The target is a siderophore-interacting protein from Streptosporangiales.

Target sequence: MARTMRDRLFGKYAMEGTVTVAEQVTSAMRRIRLETSQPVAFPYTPGQPVRIQLKDPLSVLGLLRPADTLRTYTIWDLDPARTAIELRIHLYDGDGIGLTWARAARPRNRVTFW

Starting nanobody, numbered sequentially along the chain: QVQLQESGGGLVQAGGSLRLSCAASGSIGSIVLMDWDRQAPGKQRELVATISSRGYTSYADSVKGRFTISRDNAKNTVYLQMNSLKPEDTAVYYCNARVWINKFSTEDYWGQGTQVTVSS

Predicted starting complex, target first:
Amino acid sequence: MARTMRDRLFGKYAMEGTVTVAEQVTSAMRRIRLETSQPVAFPYTPGQPVRIQLKDPLSVLGLLRPADTLRTYTIWDLDPARTAIELRIHLYDGDGIGLTWARAARPRNRVTFW
Amino acid sequence: QVQLQESGGGLVQAGGSLRLSCAASGSIGSIVLMDWDRQAPGKQRELVATISSRGYTSYADSVKGRFTISRDNAKNTVYLQMNSLKPEDTAVYYCNARVWINKFSTEDYWGQGTQVTVSS
């Protein structure tokens, strides 16, 4: 089966994560856990960011406004095996793609990150 | 390739219990997540319960407290214990396995489904 153009363009530098937990911790805080098949390559330091691809970078929006296809989130926790990343995302008032994604994320969602 | 075989469906009275099983075979070492979905007549398929390879579970609001997902790694089998069943739980229940096909990509494999019918 042929891979998508996106997989070819980003496969070398980015990883796909699967959302395995997506829940409210409080009315304003979303807990999202991403799991990977391989340990993440970057060292973990508290407060370290991860970039999450939220829109198709090859769509009309992606080609015109590439910065609007991704958001950066702080890693809350990285497990010892380095294959599970936890995010805790504060849900401010607003409709940006990051908040929209954080509110809508469900288990089994796919996420490209780096 | 991963093959999934569901079993355990059937007819049950409201308030009763059923246990669904989903046996996975093939390239099962790369499974990230397994889950149960259901589809009632005239409705869209909905996610019911998930269990990750690391043991994290989640549930749809409509089944929380009544359904429990679990895994027997020795048998490569995932279970859905369904208690306090209601007529609205009537649906075809499908098993899914999400599998890494390389370090950057996953693919979903689905079972054929098992019918659950809850009579009043």
């Amino acid at each position: 089966m042929a891979r998508t153009m996106r997989d070819r363009l980003f496969g070398k530098y980015a990883m796909e994560g699967t959302v395995t937990v997506a829940e409210q911790v409080t009315s304003a805080m979303r807990r999202i856990r991403l799991e990977t098949s391989q340990p993440v390559a970057f060292p973990y330091t508290p407060g370290q960011p991860v970039r999450i691809q939220l829109k198709d970078p090859l769509s009309v929006l992606g080609l015109l406004r590439p910065a609007d296809t991704l958001r950066t989130y702080t890693i809350w926790d990285l497990d010892p095996a380095r294959t599970a990343i936890e995010l805790r995302i504060h849900l401010y008032d607003g409709d940006g793609i990051g908040l929209t994604w954080a509110r809508a994320a469900r288990p089994r969602n796919r996420v490209t990150f780096w | 390739q991963v093959q999934l075989q569901e079993s355990g469906g059937g007819l049950v009275q409201a308030g009763g219990s059923l246990r669904l099983s989903c046996a996975a075979s093939g390239s099962i070492g790369s499974i990230v997540l397994m889950d149960w979905d259901r589809q009632a007549p005239g409705k869209q398929r909905e996610l019911v319960a998930t269990i990750s390879s690391r043991g994290y579970t989640s549930y749809a609001d409509s089944v929380k407290g009544r359904f429990t997902i679990s895994r027997d790694n020795a048998k490569n089998t995932v279970y859905l214990q369904m208690n306090s069943l209601k007529p609205e739980d009537t649906a075809v229940y499908y098993c899914n396995a999400r599998v890494w096909i390389n370090k950057f990509s996953t693919e979903d494999y689905w079972g054929q489904g098992t019918q659950v019918t809850v009579s009043s």

All structures and binding effects described here are computed, not measured.

The combined S52Q, S53E, R54E and W100M substitutions reduce predicted affinity for the target. In the starting binder's CDR2, Ser52 hydrogen-bonds to target Glu35, Ser53 grazes it, and Arg54 forms a salt bridge with target Asp79. In CDR3, Trp100 rests against target Thr36 and Ser37. The variant cannot be placed reliably, but new glutamates beside an acidic patch plausibly cause repulsion.

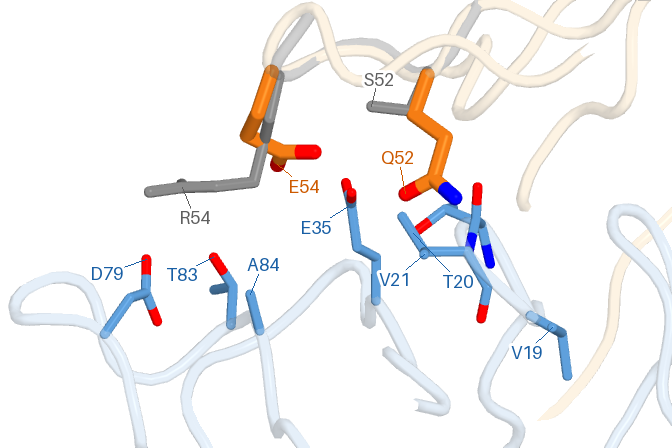
R54E and S52Q are overlaid on the earlier pose near target Thr20, Glu35 and Asp79, with old side chains gray, new ones orange and target residues blue. Here and below, any dashes link polar atoms that lie close in one sampled model; the description keeps to bonds found in a majority of the models.

What S52R, R54I, R98Y and N102Q together do to predicted binding is weaken it. The binder's Arg98 had lain against target Thr18, Arg108 and Arg110, hydrogen-bonding to the Arg108 backbone despite the like charges nearby. The variant has no dependable pose, and the loss could stem from any of the changes.

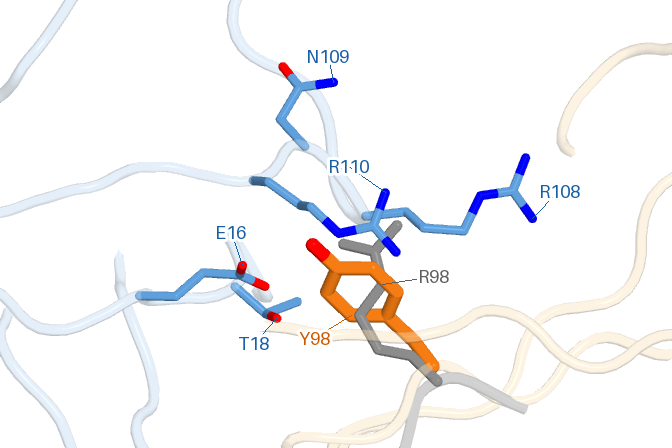
R98Y is overlaid on the earlier pose beside target Thr18, Arg108 and Arg110.

S52Y and R98N, when placed in the running best, shift predicted binding unfavorably. Again no clear pose emerges. Tyrosine may be too large for the serine's place against target Thr20, and asparagine may be too short to reach the arginine's partners.

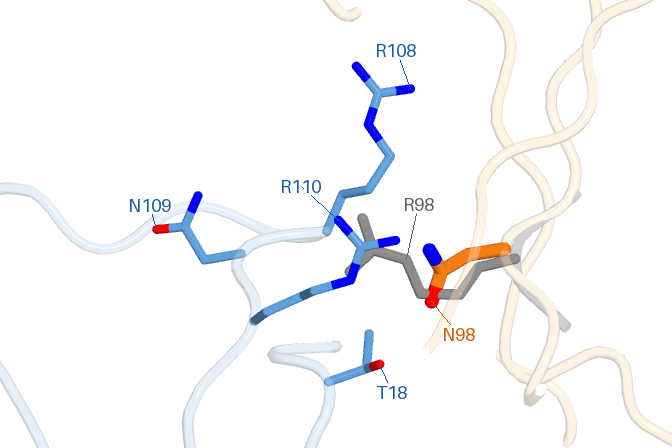
R98N is overlaid on the earlier pose near target Thr18, Arg108 and Arg110.

The W100N substitution greatly enhances predicted affinity. Tryptophan simply lay against target Thr36 and Ser37, whereas asparagine keeps the Ser37 contact and hydrogen-bonds to the backbone of target Glu16 and Ser37. The binder's Val32 also settles against Thr36 and Ser37, and its Lys103 moves from target Gln38 to Met15. A small amide probably suits this exposed backbone better than a bulky ring does. This variant becomes the running best.

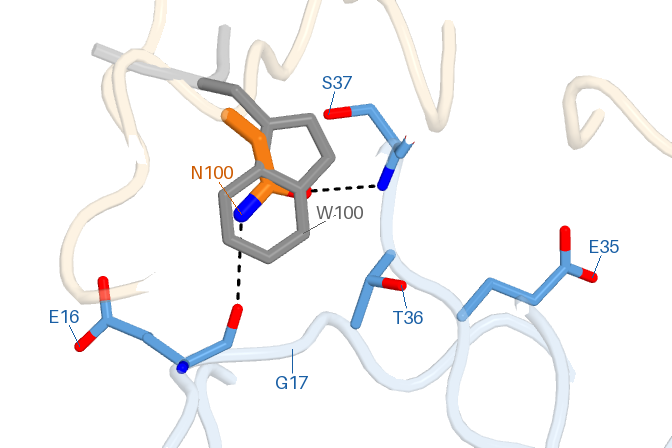
W100N is shown with target Glu16, Thr36 and Ser37.

The joint effect of S52L, R98M, K103E and F104W on predicted binding is to weaken it severely. Leucine and methionine cannot reproduce the side-chain hydrogen bonds of the binder's Ser52 and Arg98. K103E also puts a negative charge near target Glu16, while F104W enlarges a ring beside target Asp7. With no reliable pose, these effects cannot be separated.

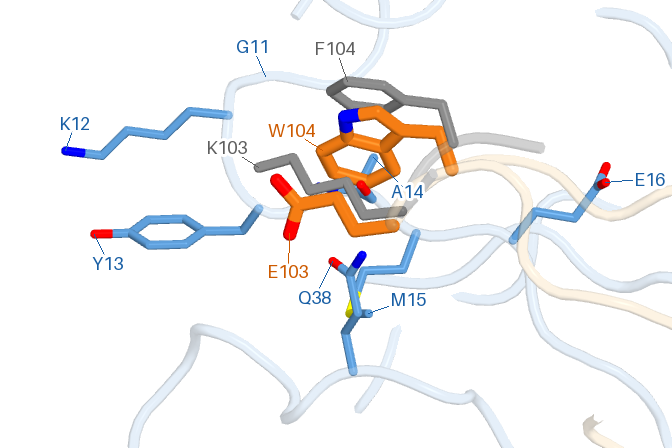
F104W and K103E are overlaid on the earlier pose near target Ala14, Met15 and Glu16.

Introducing S52Q and R98Y into the running best shifts predicted binding very unfavorably, leaving the pose undefined. At stake are the binder's hydrogen bonds from Ser52 to target Glu35, and from Arg98 to target Thr18 and the Arg108 backbone. Losing either set might unseat the nanobody.

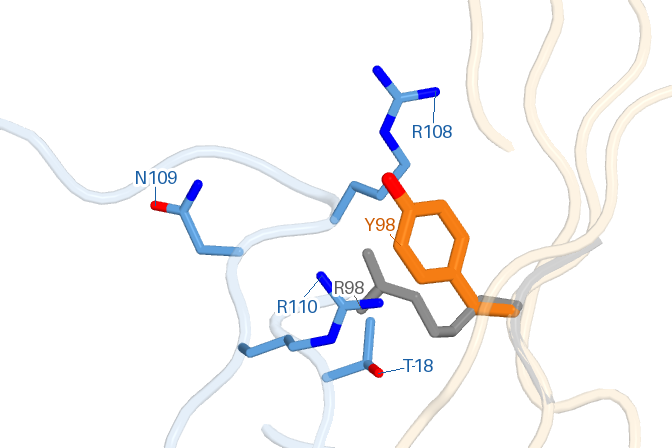
R98Y is overlaid on the earlier pose next to target Thr18, Arg108 and Arg110.

The R54K and Y56Q substitutions enhance predicted affinity. The binder's Lys54 preserves the salt bridge to target Asp79 and hydrogen-bonds to Thr83. Gln56 touches target Val21 and Arg33 as the tyrosine did, but its hydrogen bond goes to Arg31 instead of Arg33. The binder's framework residues Leu47 and Trp110 also regain contact with target Pro107 and Arg108, respectively. Keeping the positive charge while trimming bulk may let the binder sit closer, though neither substitution can be credited alone. Both are carried forward.

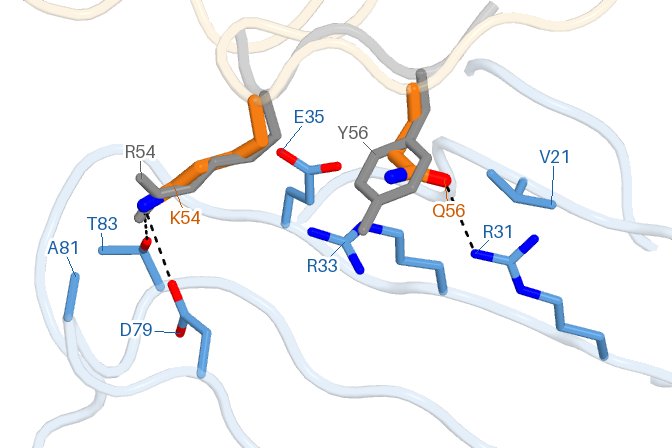
R54K and Y56Q are shown with target Arg31, Arg33, Asp79 and Thr83.

What L33A, N100Q, K103R and F104L do to predicted binding is leave it much as it is. The binder's Gln100 retains the backbone hydrogen bonds made by asparagine. Arg103 adds hydrogen bonds to the backbone of target Gly11, Lys12 and Ala14, and Leu104 trades target Arg6 for Asp7, Phe10, Ala14 and Met15. Ala33, however, gives up the leucine's contacts with target Thr18 and Arg108 and only skims Thr20. Gains and losses may cancel, and the running best is unchanged.

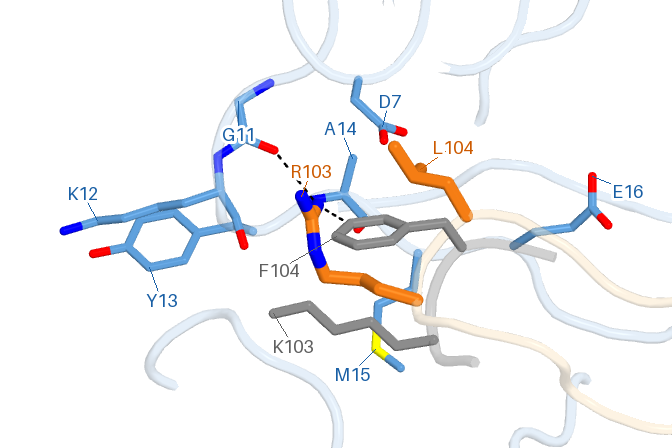
K103R and F104L are shown with target Asp7, Gly11, Lys12, Ala14 and Met15.

N100F, when placed in the running best, shifts predicted binding sharply for the worse. Phenylalanine lies against target Thr36 and Ser37, much as tryptophan did, and its ring cannot make the amide's hydrogen bonds. The binder's Val32 loses its hold on those same residues. The result supports the inference that an aromatic ring here both sacrifices polar contacts and crowds a neighbor.

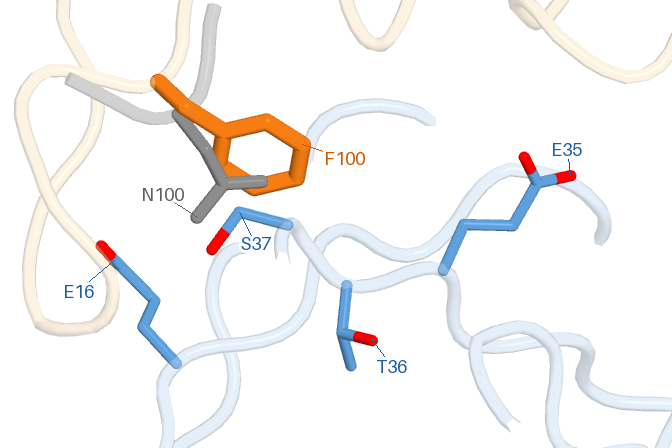
N100F is shown with target Glu16, Thr36 and Ser37.

The F104W substitution is essentially neutral with respect to predicted affinity. The larger ring keeps the contact with target Arg6 and extends to Ala14. Nearby, the binder's Asn100 gains a hydrogen bond to target Thr36 while its Val32 leaves target Glu35. Extra surface alone seems to offer little at this position, and the variant is not adopted.

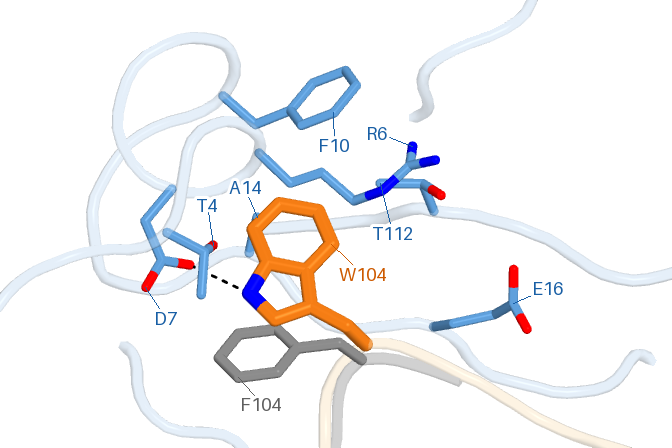
F104W is shown with target Arg6, Asp7 and Ala14.

What D35E, S58T, F104W and T106S together do to predicted binding is strengthen it. The binder's Glu35 maintains the salt bridge to target Arg108, and its Asp108 takes over from its Asp37 in pairing with that arginine. Thr58, with an added methyl group, contacts target Val21 and Pro107, where serine only brushed the proline. Trp104 meets target Arg3 as well as Arg6. Ser106 keeps the hydrogen bonds to target Glu16 and Arg110 and adds one from its own backbone to Arg110, although the binder's Asn100 loses its bond to the Glu16 backbone. Since F104W was neutral alone, the gain probably involves the other substitutions. All four enter the running best.

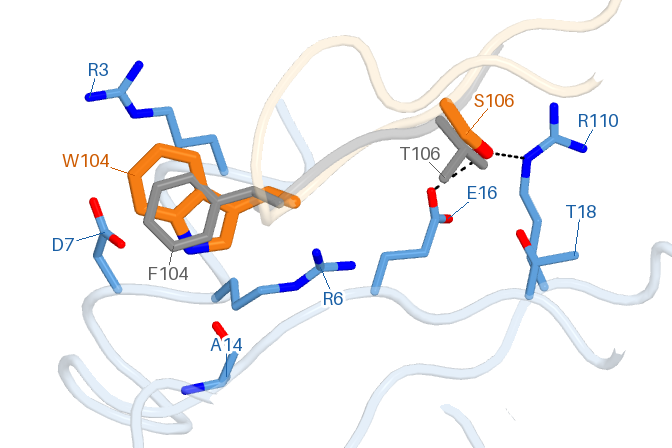
T106S and F104W are shown with target Arg3, Arg6, Glu16 and Arg110.

Adding S30N to the running best leaves predicted binding about where it was. Serine and asparagine alike make only glancing contact with target Ser37, so this CDR1 position appears peripheral. Serine is retained.

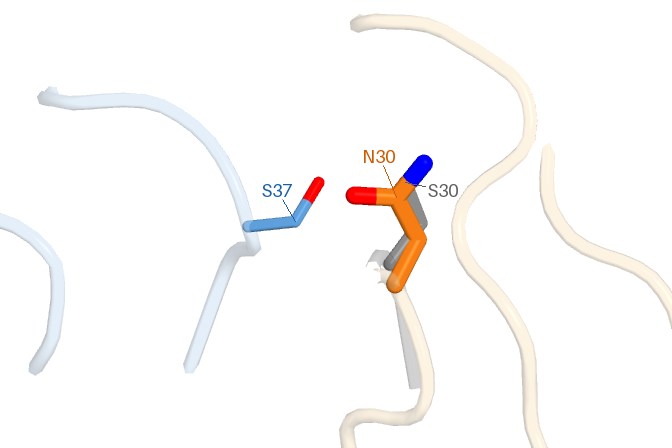
S30N is shown beside target Ser37.

The S53K substitution reduces predicted affinity. A lysine near target Glu35 might be expected to form a salt bridge, but it only grazes that residue, as the serine did. Small contacts are gained elsewhere, including a hydrogen bond from the binder's Lys54 backbone to the same glutamate, so the contacts do not explain the decline.

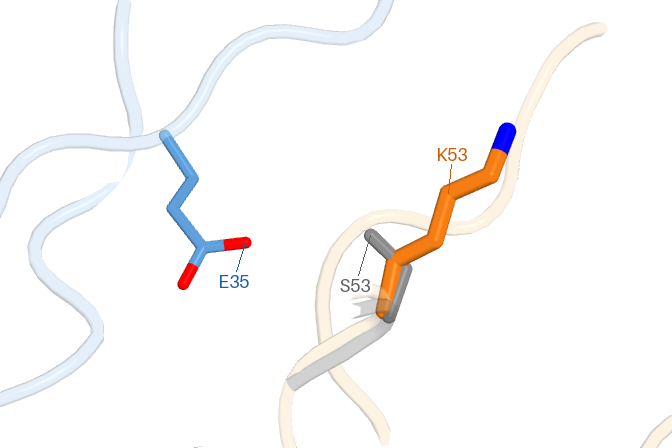
S53K is shown beside target Glu35.

The effect of S30N, R98L, N100F and W104F on predicted binding is to weaken it. The binder's Asn30 makes no lasting contact, and Phe104 shifts from target Arg3 toward Ala14 and Met15. Leu98 still touches target Thr18, Arg108 and Arg110 and removes the clash of like charges, but it loses the arginine's hydrogen bonds. With Phe100 present, the binder's Val32 again leaves target Thr36 and Ser37. N100F was harmful alone and is a likely contributor, so the cost of R98L remains uncertain.

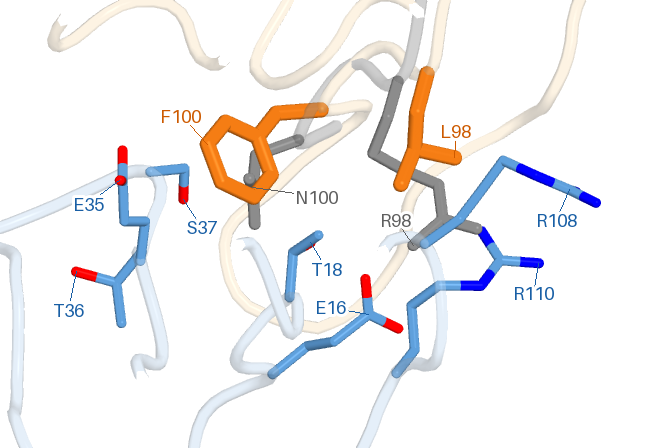
R98L and N100F are shown with target Thr18, Thr36, Ser37, Arg108 and Arg110.

E35D, K54D, R98Q and W104F, when placed in the running best, shift predicted binding very unfavorably. The binder's Asp35 still pairs with target Arg108, although its Asp108 no longer does, and Phe104 exchanges target Arg3 for Ala14. Gln98 preserves the arginine's hydrogen bonds without its charge. The most conspicuous change is at binder Asp54, which finds a salt bridge with target Arg33 but abandons Asp79 and Thr83 and sits close to the like-charged target Glu35. This charge reversal is a plausible cause, though it is not tested alone.

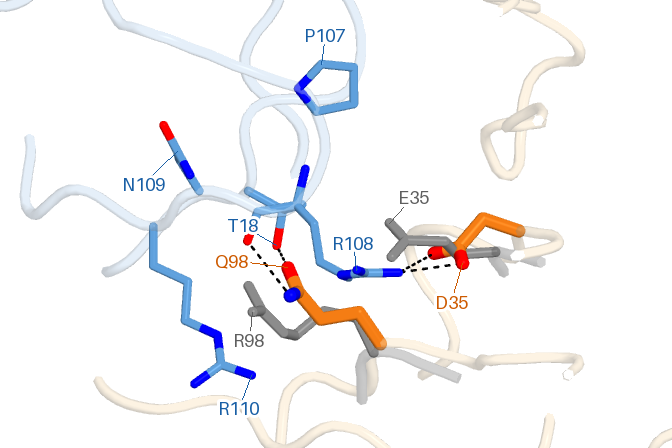
R98Q and E35D are shown with target Thr18, Arg108 and Arg110.

The N102I substitution reduces predicted affinity. Neither side chain makes persistent contact with the target, so the interface offers no direct explanation. A branched, hydrophobic residue might alter the shape preferred by CDR3.

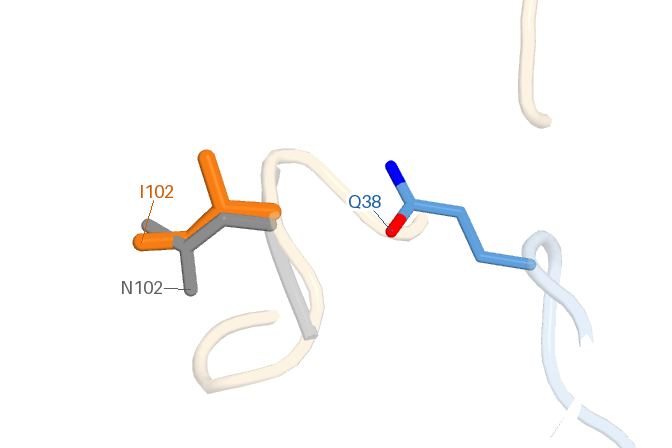
N102I is shown near target Gln38.

What K54N, T58Y, R98L and K103M do to predicted binding is weaken it greatly. Together they remove the binder's charge facing target Asp79, enlarge the residue against target Val21 and Pro107, forfeit the side-chain hydrogen bonds at position 98, and neutralize the lysine beside target Met15. No trustworthy pose remains from which to apportion the loss.

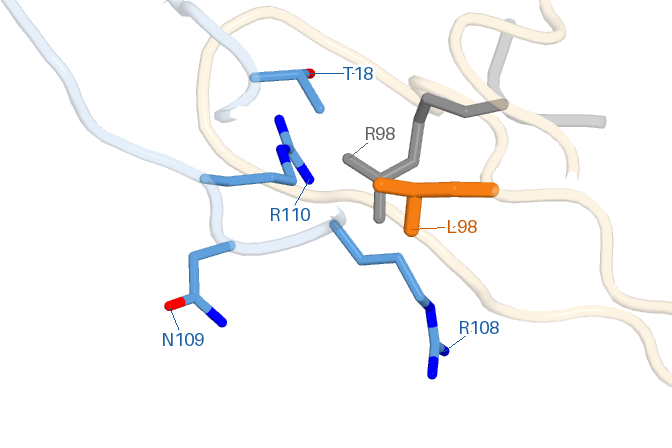
R98L is shown near target Thr18, Arg108 and Arg110.

The best design overall carries D35E, R54K, Y56Q, S58T, W100N, F104W and T106S. It has a confidently modelled interface and is predicted to bind far better than the starting nanobody.

Final sequence: QVQLQESGGGLVQAGGSLRLSCAASGSIGSIVLMEWDRQAPGKQRELVATISSKGQTTYADSVKGRFTISRDNAKNTVYLQMNSLKPEDTAVYYCNARVNINKWSSEDYWGQGTQVTVSS

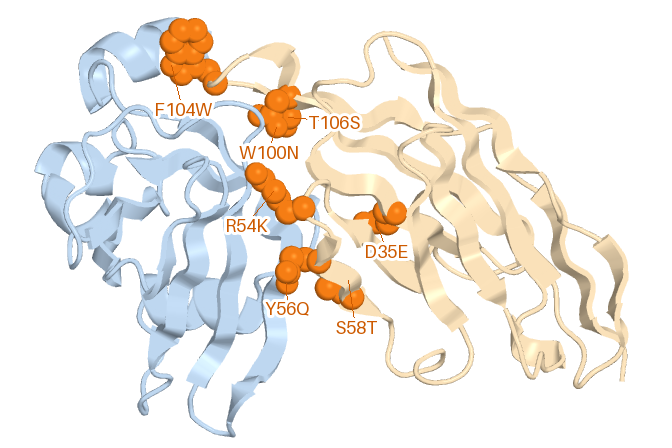
The final complex is shown with the target pale blue, the binder pale orange and the side chains that differ from the start as orange spheres.

For this target, the predictions favor a binder that meets each charged patch with suitable partners. Acidic residues at binder positions 35 and 108 pair with target Arg108, the latter also with Arg110, and a small hydroxyl residue at 106 links target Glu16 and Arg110. Position 54 favors a positive charge facing target Asp79, with glutamine at 56 reaching target Arg31. Binder Val32, Leu33 and Thr58 supply compact packing along target Thr18, Thr20, Val21, Thr36 and Pro107.

The clearest single preference is for an amide over an aromatic ring at binder position 100, beside target Ser37, although the amide's hydrogen bonds vary between models. Ser52 and Arg98 are best retained, since every variant replacing either is predicted to bind less well, though neither is ever changed alone. Positions 30 and 104 appear more tolerant. The predictions argue against lysine at 53, isoleucine at 102, a ring at 100 and, more tentatively, an acidic residue at 54.